# Side-chain changes in a minibinder against a GlcG/HbpS family protein

## The starting design

The starting design, a 92-residue minibinder, lay with its second helix across a largely nonpolar face of the target, a GlcG/HbpS family heme-binding protein from Gammaproteobacteria.

Target sequence: MTKSIATASINRETAVALIDAALAAARAIGIPAAVAVVDATGNLRAFERTDDAPFLTVDVAIDKAWSSASFGFPTHVWNDYVTNDPKVAPLAYRPRMVAVGGGYPILEDGKLIGGIGISGGNYQQDQGKRPAAPPLL

Starting binder sequence: DDDDDDDDLDDFLDLAEKGKVTTEKKKDDDGKDVLQIKADLDNEDDDPEYIILGYALILLRNDEFSFPTKIDAEIDEDDNILIVTLYADDDD

In silico complex, binder last:
């Protein structure tokens, strides 16, 4: 009947609102953060980062958003798969496939409209703690 | 579909509950509707990135506050609680 399907992607206003909420929280607790939103096709829609976020968090946040939008599930779920199944673990070495938590698919009425990714905050937040490992950005 | 289509977001909200993220709708001093999102920063089991992400995704789930006119954030230093306040759109 038709040769195409309709898809929808997150709009700019929603993407900016999500980033603003995340950055407000990050600023209040004093942690570095890069926050990225991709659309339903994996293209960058909006991005912000705090001044103290290391530059490697830029690509990691974008790739977390991309990975979760591509898979349709959070990157921490992907982490569970690669950690617990040796047949899956080699896929974590593919470019852009991030197996670290902080990525989540964005859904509207059960339909994927994009993804959000956040990186850079965890191990730098506590002046008295040292990270167990550097972030897997 | 026999399952609720919100399962993925509900799973994320369950993670936010492990960080003790709560929400409260209330009125500000001018009588405008606000949504407060509170997270206990003393919970060392939670990754702060998940707390920050939870705040963003709660905004997506709340139609009244999806496009807030203002977003404030502060820390209640006595209880070590991060409070993010979303102000509703005037045109709602």

On that helix, binder I52, L53, A56 and L60 met a surface formed by a target helix (L18, A22, A26) and the neighbouring strands (Y104, I106, I118). Binder E49 formed a salt bridge with target K64. The binder's third and fourth strands covered the target helix from D20 to I29, and its first helix reached target H76 and Y104.

All structures and effects on binding described here came from computation, not experiment. Each mutant was built on, and compared with, the working design, meaning the best one up to that point.

## The two ends of helix 2

According to the structural model, D47N with E49M left binding essentially unaffected, and neither was kept. Binder residue 47 only grazed target N122 in either form. Methionine at 49 gave up the salt bridge to target K64 and the hydrogen bonds to the backbone of G120 and G121, but stayed against I118 and S119 and reached I31. Nonpolar contact may have offset the lost polar bonds.

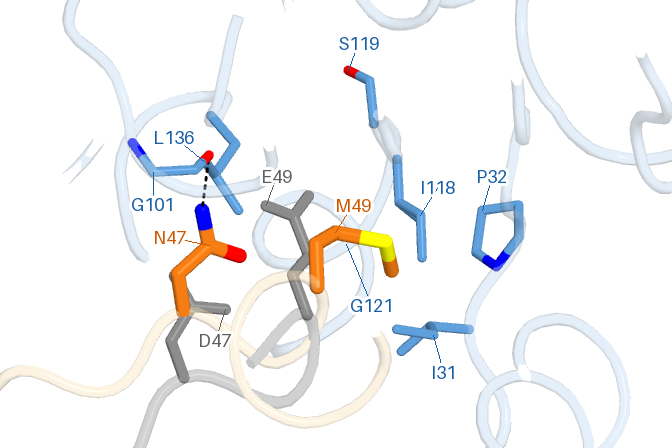
D47N and E49M near target I31, I118, S119 and G121, with old side chains in gray, new ones in orange and target residues in blue. In every panel, a dashed line is a polar contact in that particular model; only those that persist from model to model count as bonds in the text.

L57E can be thought of as a neutral mutation for predicted binding, and it was not adopted. The leucine had rested on target Y104, whereas the glutamate found no stable partner and the binder shifted. That leucine contact was apparently dispensable in this design.

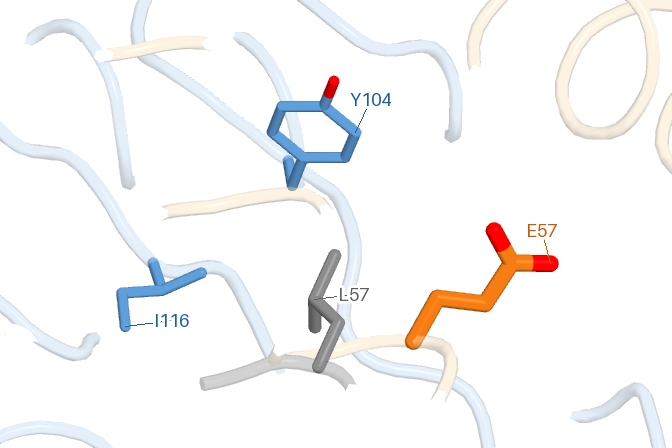
L57E beside target Y104 and I116.

For the binder in complex with the target, P48L was predicted to enhance affinity, and it entered the working design. Proline had touched target I31. Leucine reached I29 as well, although binder L41 lost its own contact with I29. The longer nonpolar side chain probably covered this pair of isoleucines better.

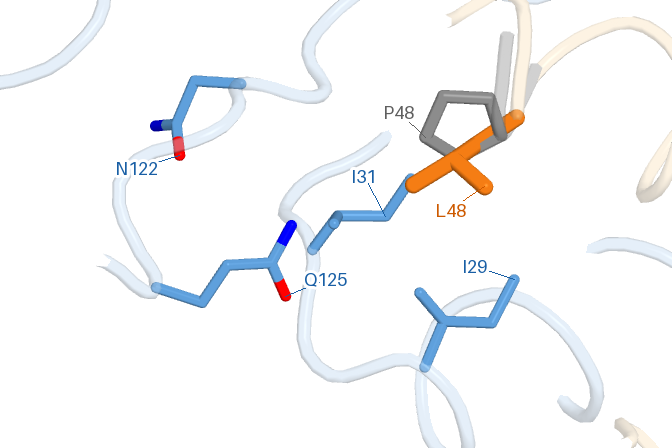
P48L with target I29, I31, N122 and Q125.

The next mutant modelled was E49V, which appeared to impair binding severely and was discarded. The glutamate had paired with target K64, lain against I118 and hydrogen-bonded to the G120 backbone. With valine, no reliable placement of the binder emerged, so its contacts were unknown. A short, branched side chain may have lacked the reach that glutamate and methionine shared.

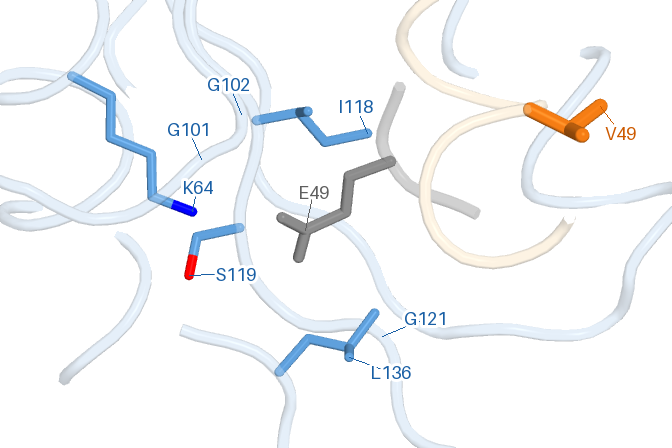
E49V, laid onto the earlier design's pose, near target K64, I118, S119 and G121.

## Helix 2 and its flanking loops

With D46Y, Y50K and F67T introduced, predicted affinity rose, and all three were carried forward. Binder residue 46 had no steady contact before or after. K50 stayed against target H76 but lost the tyrosine's hydrogen bond to it and its contact with G101. T67 kept target E13 but not T14, and binder D8 newly met target P74. These contacts did not readily explain the gain, and no single mutation could be credited.

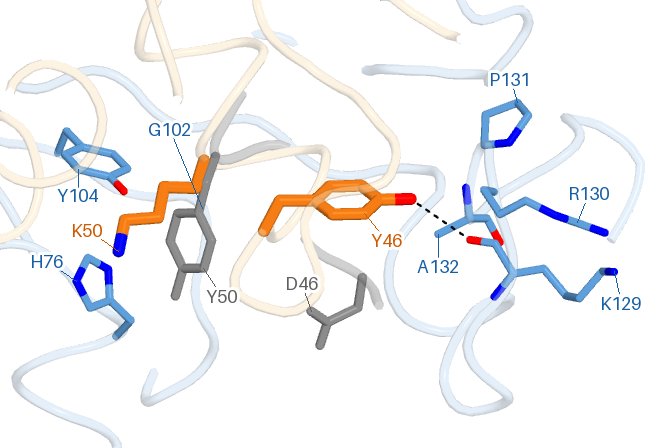
Y50K and D46Y with target H76, G102, Y104 and K129 to A132.

I52M gave a worse binder in the model and was rejected. The isoleucine had nestled among target A22, A25, A26, I29, I31 and I118. Methionine retained only A22, A26 and I118, and binder D8 lost target P74. The unbranched side chain seemed to fill this broad hydrophobic hollow less completely.

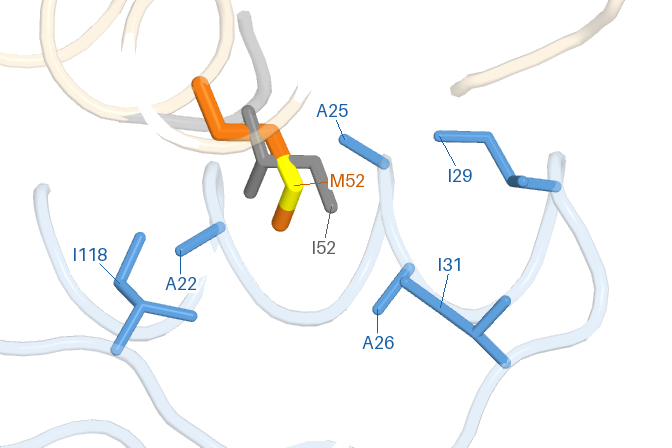
I52M among target A22, A25, A26, I29, I31 and I118.

According to the structural model, A56T with L57F decreased binding, so the pair was dropped. Threonine kept the alanine's contact with target L18 but lost A22, and phenylalanine did not hold Y104 as leucine had. Binder I52 also parted from target I31, and binder D8 from target P74. Larger side chains may have seated the helix less well, but their effects were not separated.

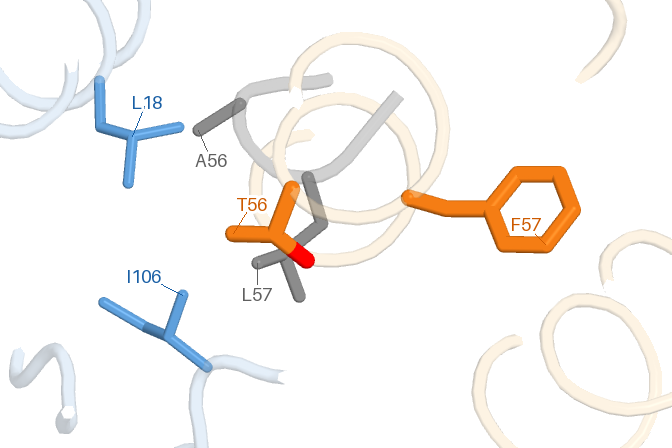
A56T and L57F near target L18 and I106, with the old binder laid onto the new pose.

Y55L amounted to an upgrade in predicted binding and joined the working design. The tyrosine, which had met target A25 at the start, no longer made steady contact, and neither did the leucine. The only other change was that binder D8 lost target P74, so the contacts left the improvement unexplained.

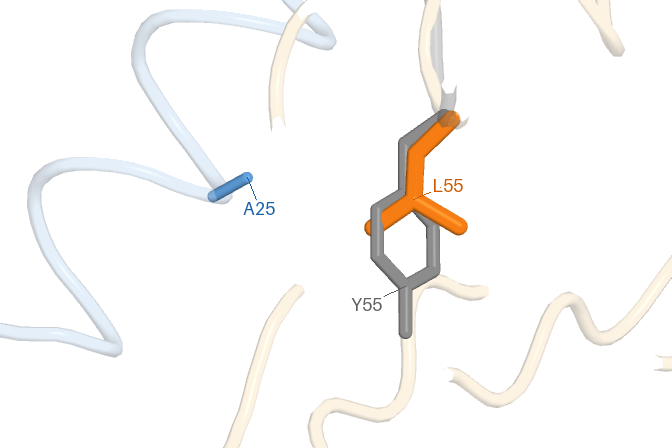
Y55L near target A25.

In the modelled complex, E49A sharply reduced affinity and was not retained. The glutamate had bridged to target K64, lain along I118, S119 and G121, and hydrogen-bonded to the backbone from G120 to N122. Alanine instead sat by G102 and Y104 as the binder moved. Binder P68 gained target A17, but binder I52 lost target A25, A26 and I29. Together with the valine and methionine mutants, this suggested that a long side chain at 49 helped hold the helix in place.

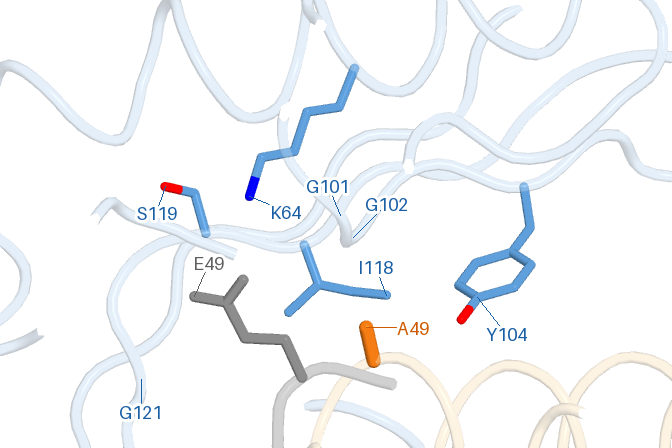
E49A with target K64, G102, Y104, I118, S119 and G121.

## The strands and the far end of helix 2

Modelled together, Y46T, I71M and L82I appeared to impair binding greatly, and none was kept. Binder residue 46 lost a marginal contact with target Q125, residue 71 moved from target D20 and A21 to A25, and residue 82 kept I29 but lost A25. In the shifted complex, binder E49 no longer lay against target G121, nor binder I75 against target I29. The strands may have fitted the target helix less well, though no one mutation could be blamed.

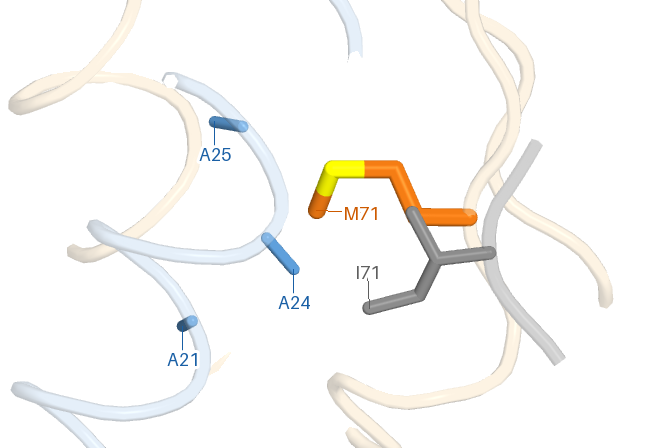
I71M near target A21, A24 and A25, with the old binder laid onto the new pose.

With L60M and I75L introduced, computed affinity rose, and both passed into the working design. Leucine at 60 had touched only target L18, while methionine extended to T14 and I106 too. At 75, leucine merely brushed target A28 and I29, against which isoleucine had rested. The methionine's wider reach was a plausible source of the gain, but it was not tested alone.

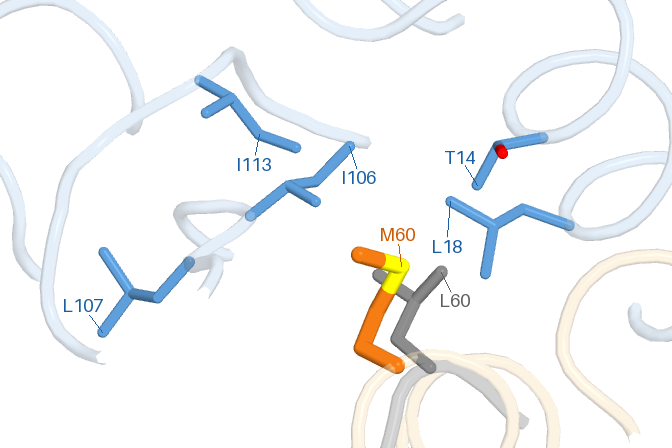
L60M with target T14, L18, I106, L107 and I113.

## The middle of helix 2 and the loop beyond it

I52V with D63R made a poorer predicted binder, and the working design stood. Valine kept target I118 and met I116, but lost A22, A25, A26, I29 and I31. Binder M60 also lost target L18. Binder residue 63 had no lasting contact as aspartate or arginine, which pointed tentatively to the smaller side chain at 52.

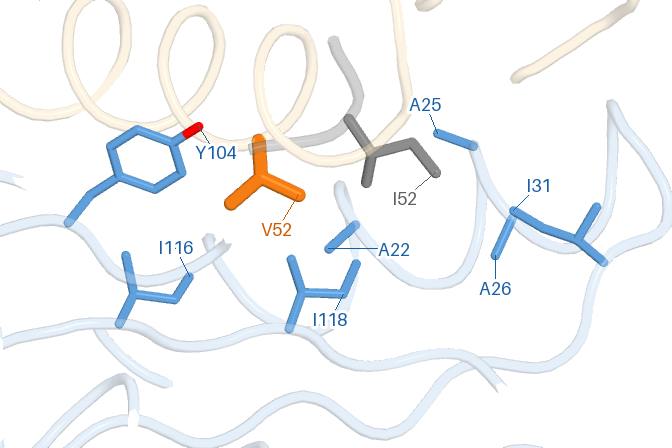
I52V with target A22, A25, A26, I31, I116 and I118.

According to the structural model, L53E decreased binding by a large margin, and it was set aside. The leucine had lain across target G102, Y104, I116, G117 and I118. Glutamate held only Y104, although binder P68 gained target A17. This floor of glycines and hydrophobic side chains probably offered too little to compensate for burying a charge.

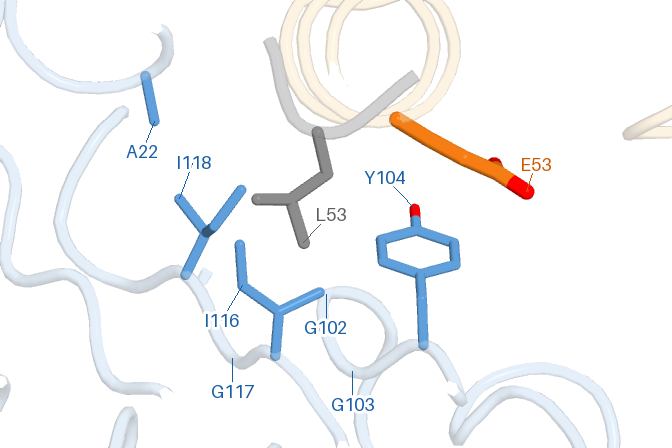
L53E with target G102, Y104, I116, G117 and I118.

I52V alone counted as a downgrade in predicted binding and was not adopted. Valine touched target A22 and I118 but fell short of A25, A26, I29 and I31. Being one carbon smaller than isoleucine, it likely underfilled the hollow, which could account for the earlier loss without invoking D63R.

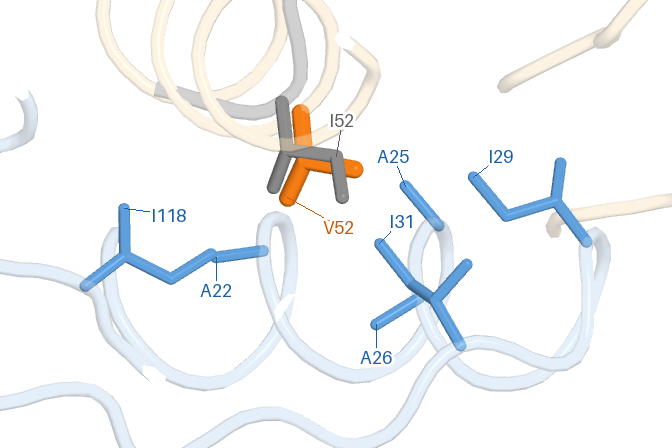
I52V among target A22, A25, A26, I29, I31 and I118.

For the modelled complex, F65L was an affinity-reducing mutation and was rejected. Neither side chain at this binder loop position made steady contact with the target, yet the binder shifted. The phenylalanine may have supported the binder's own structure, but the contacts gave no direct explanation.

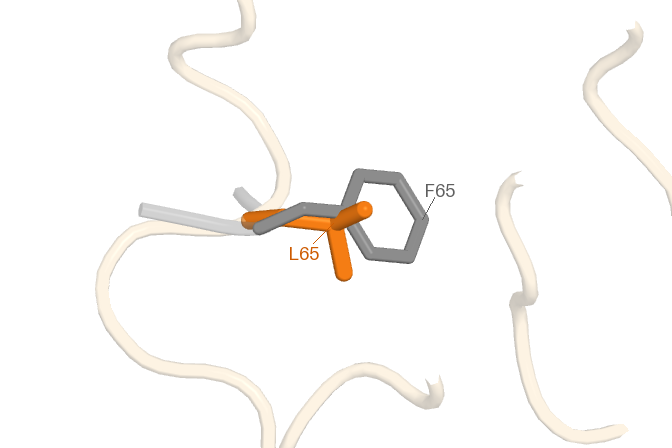
F65L, with no target residue close enough to be drawn.

When L53E and D63R were modelled together, binding appeared badly impaired, and neither was kept. E53 again retained only target Y104 of the leucine's partners, while R63, unlike the aspartate, formed a salt bridge with target D109. The binder moved, and its L48, E49 and K50 lost target I29, the K64 salt bridge and H76, respectively. The new ion pair evidently could not make up for losing the leucine.

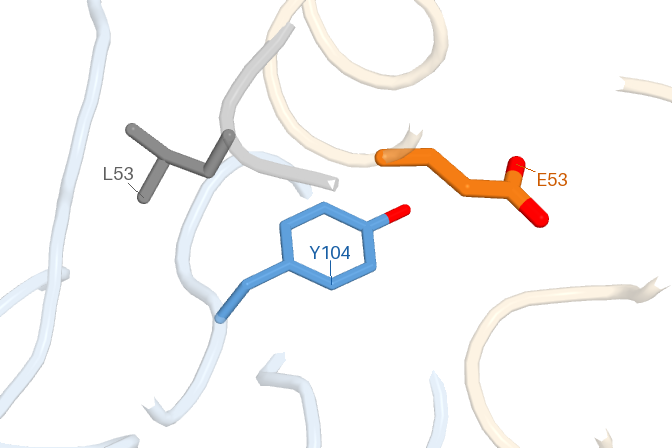
L53E beside target Y104, with the old binder laid onto the new pose.

## The final design and its interface

The best design carried D46Y, P48L, Y50K, Y55L, L60M, F67T and I75L. Its interface was modelled with confidence, and it was predicted to bind far better than the starting design.

Final binder sequence: DDDDDDDDLDDFLDLAEKGKVTTEKKKDDDGKDVLQIKADLDNEDYDLEKIILGLALILMRNDEFSTPTKIDAELDEDDNILIVTLYADDDD

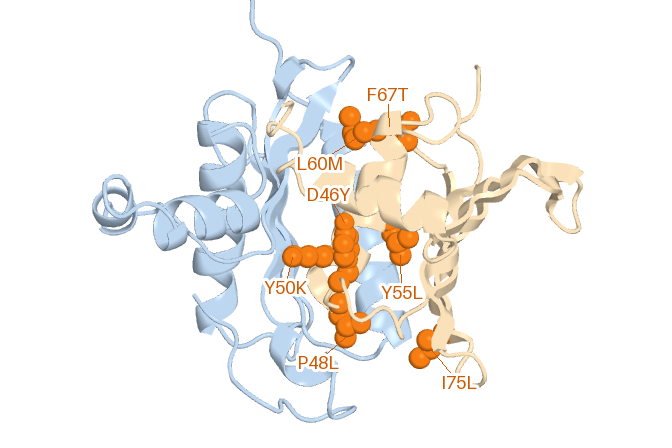
The final complex, with the target in pale blue, the binder in pale orange and side chains that differ from the start as orange spheres.

The predictions favored a binder helix with a closely fitted hydrophobic centre: isoleucine at 52, between the target's alanine-rich helix and I118, and leucine at 53, over target Y104 and I116 to I118. Position 49 called for a long side chain. Glutamate reached target K64 and the G120–G121 backbone, while methionine was tolerated alongside D47N in the starting design.

Leucine was favored at 48, against target I29 and I31, and at 55, for unclear reasons. With less certainty, because they were varied only in combination, the predictions supported methionine at 60 toward target T14, L18 and I106, alanine at 56, and I71 and L82 along the target helix. They argued against a short residue at 49, valine or methionine at 52, a negative charge at 53, and leucine in place of F65, even though that residue made no steady contact with the target.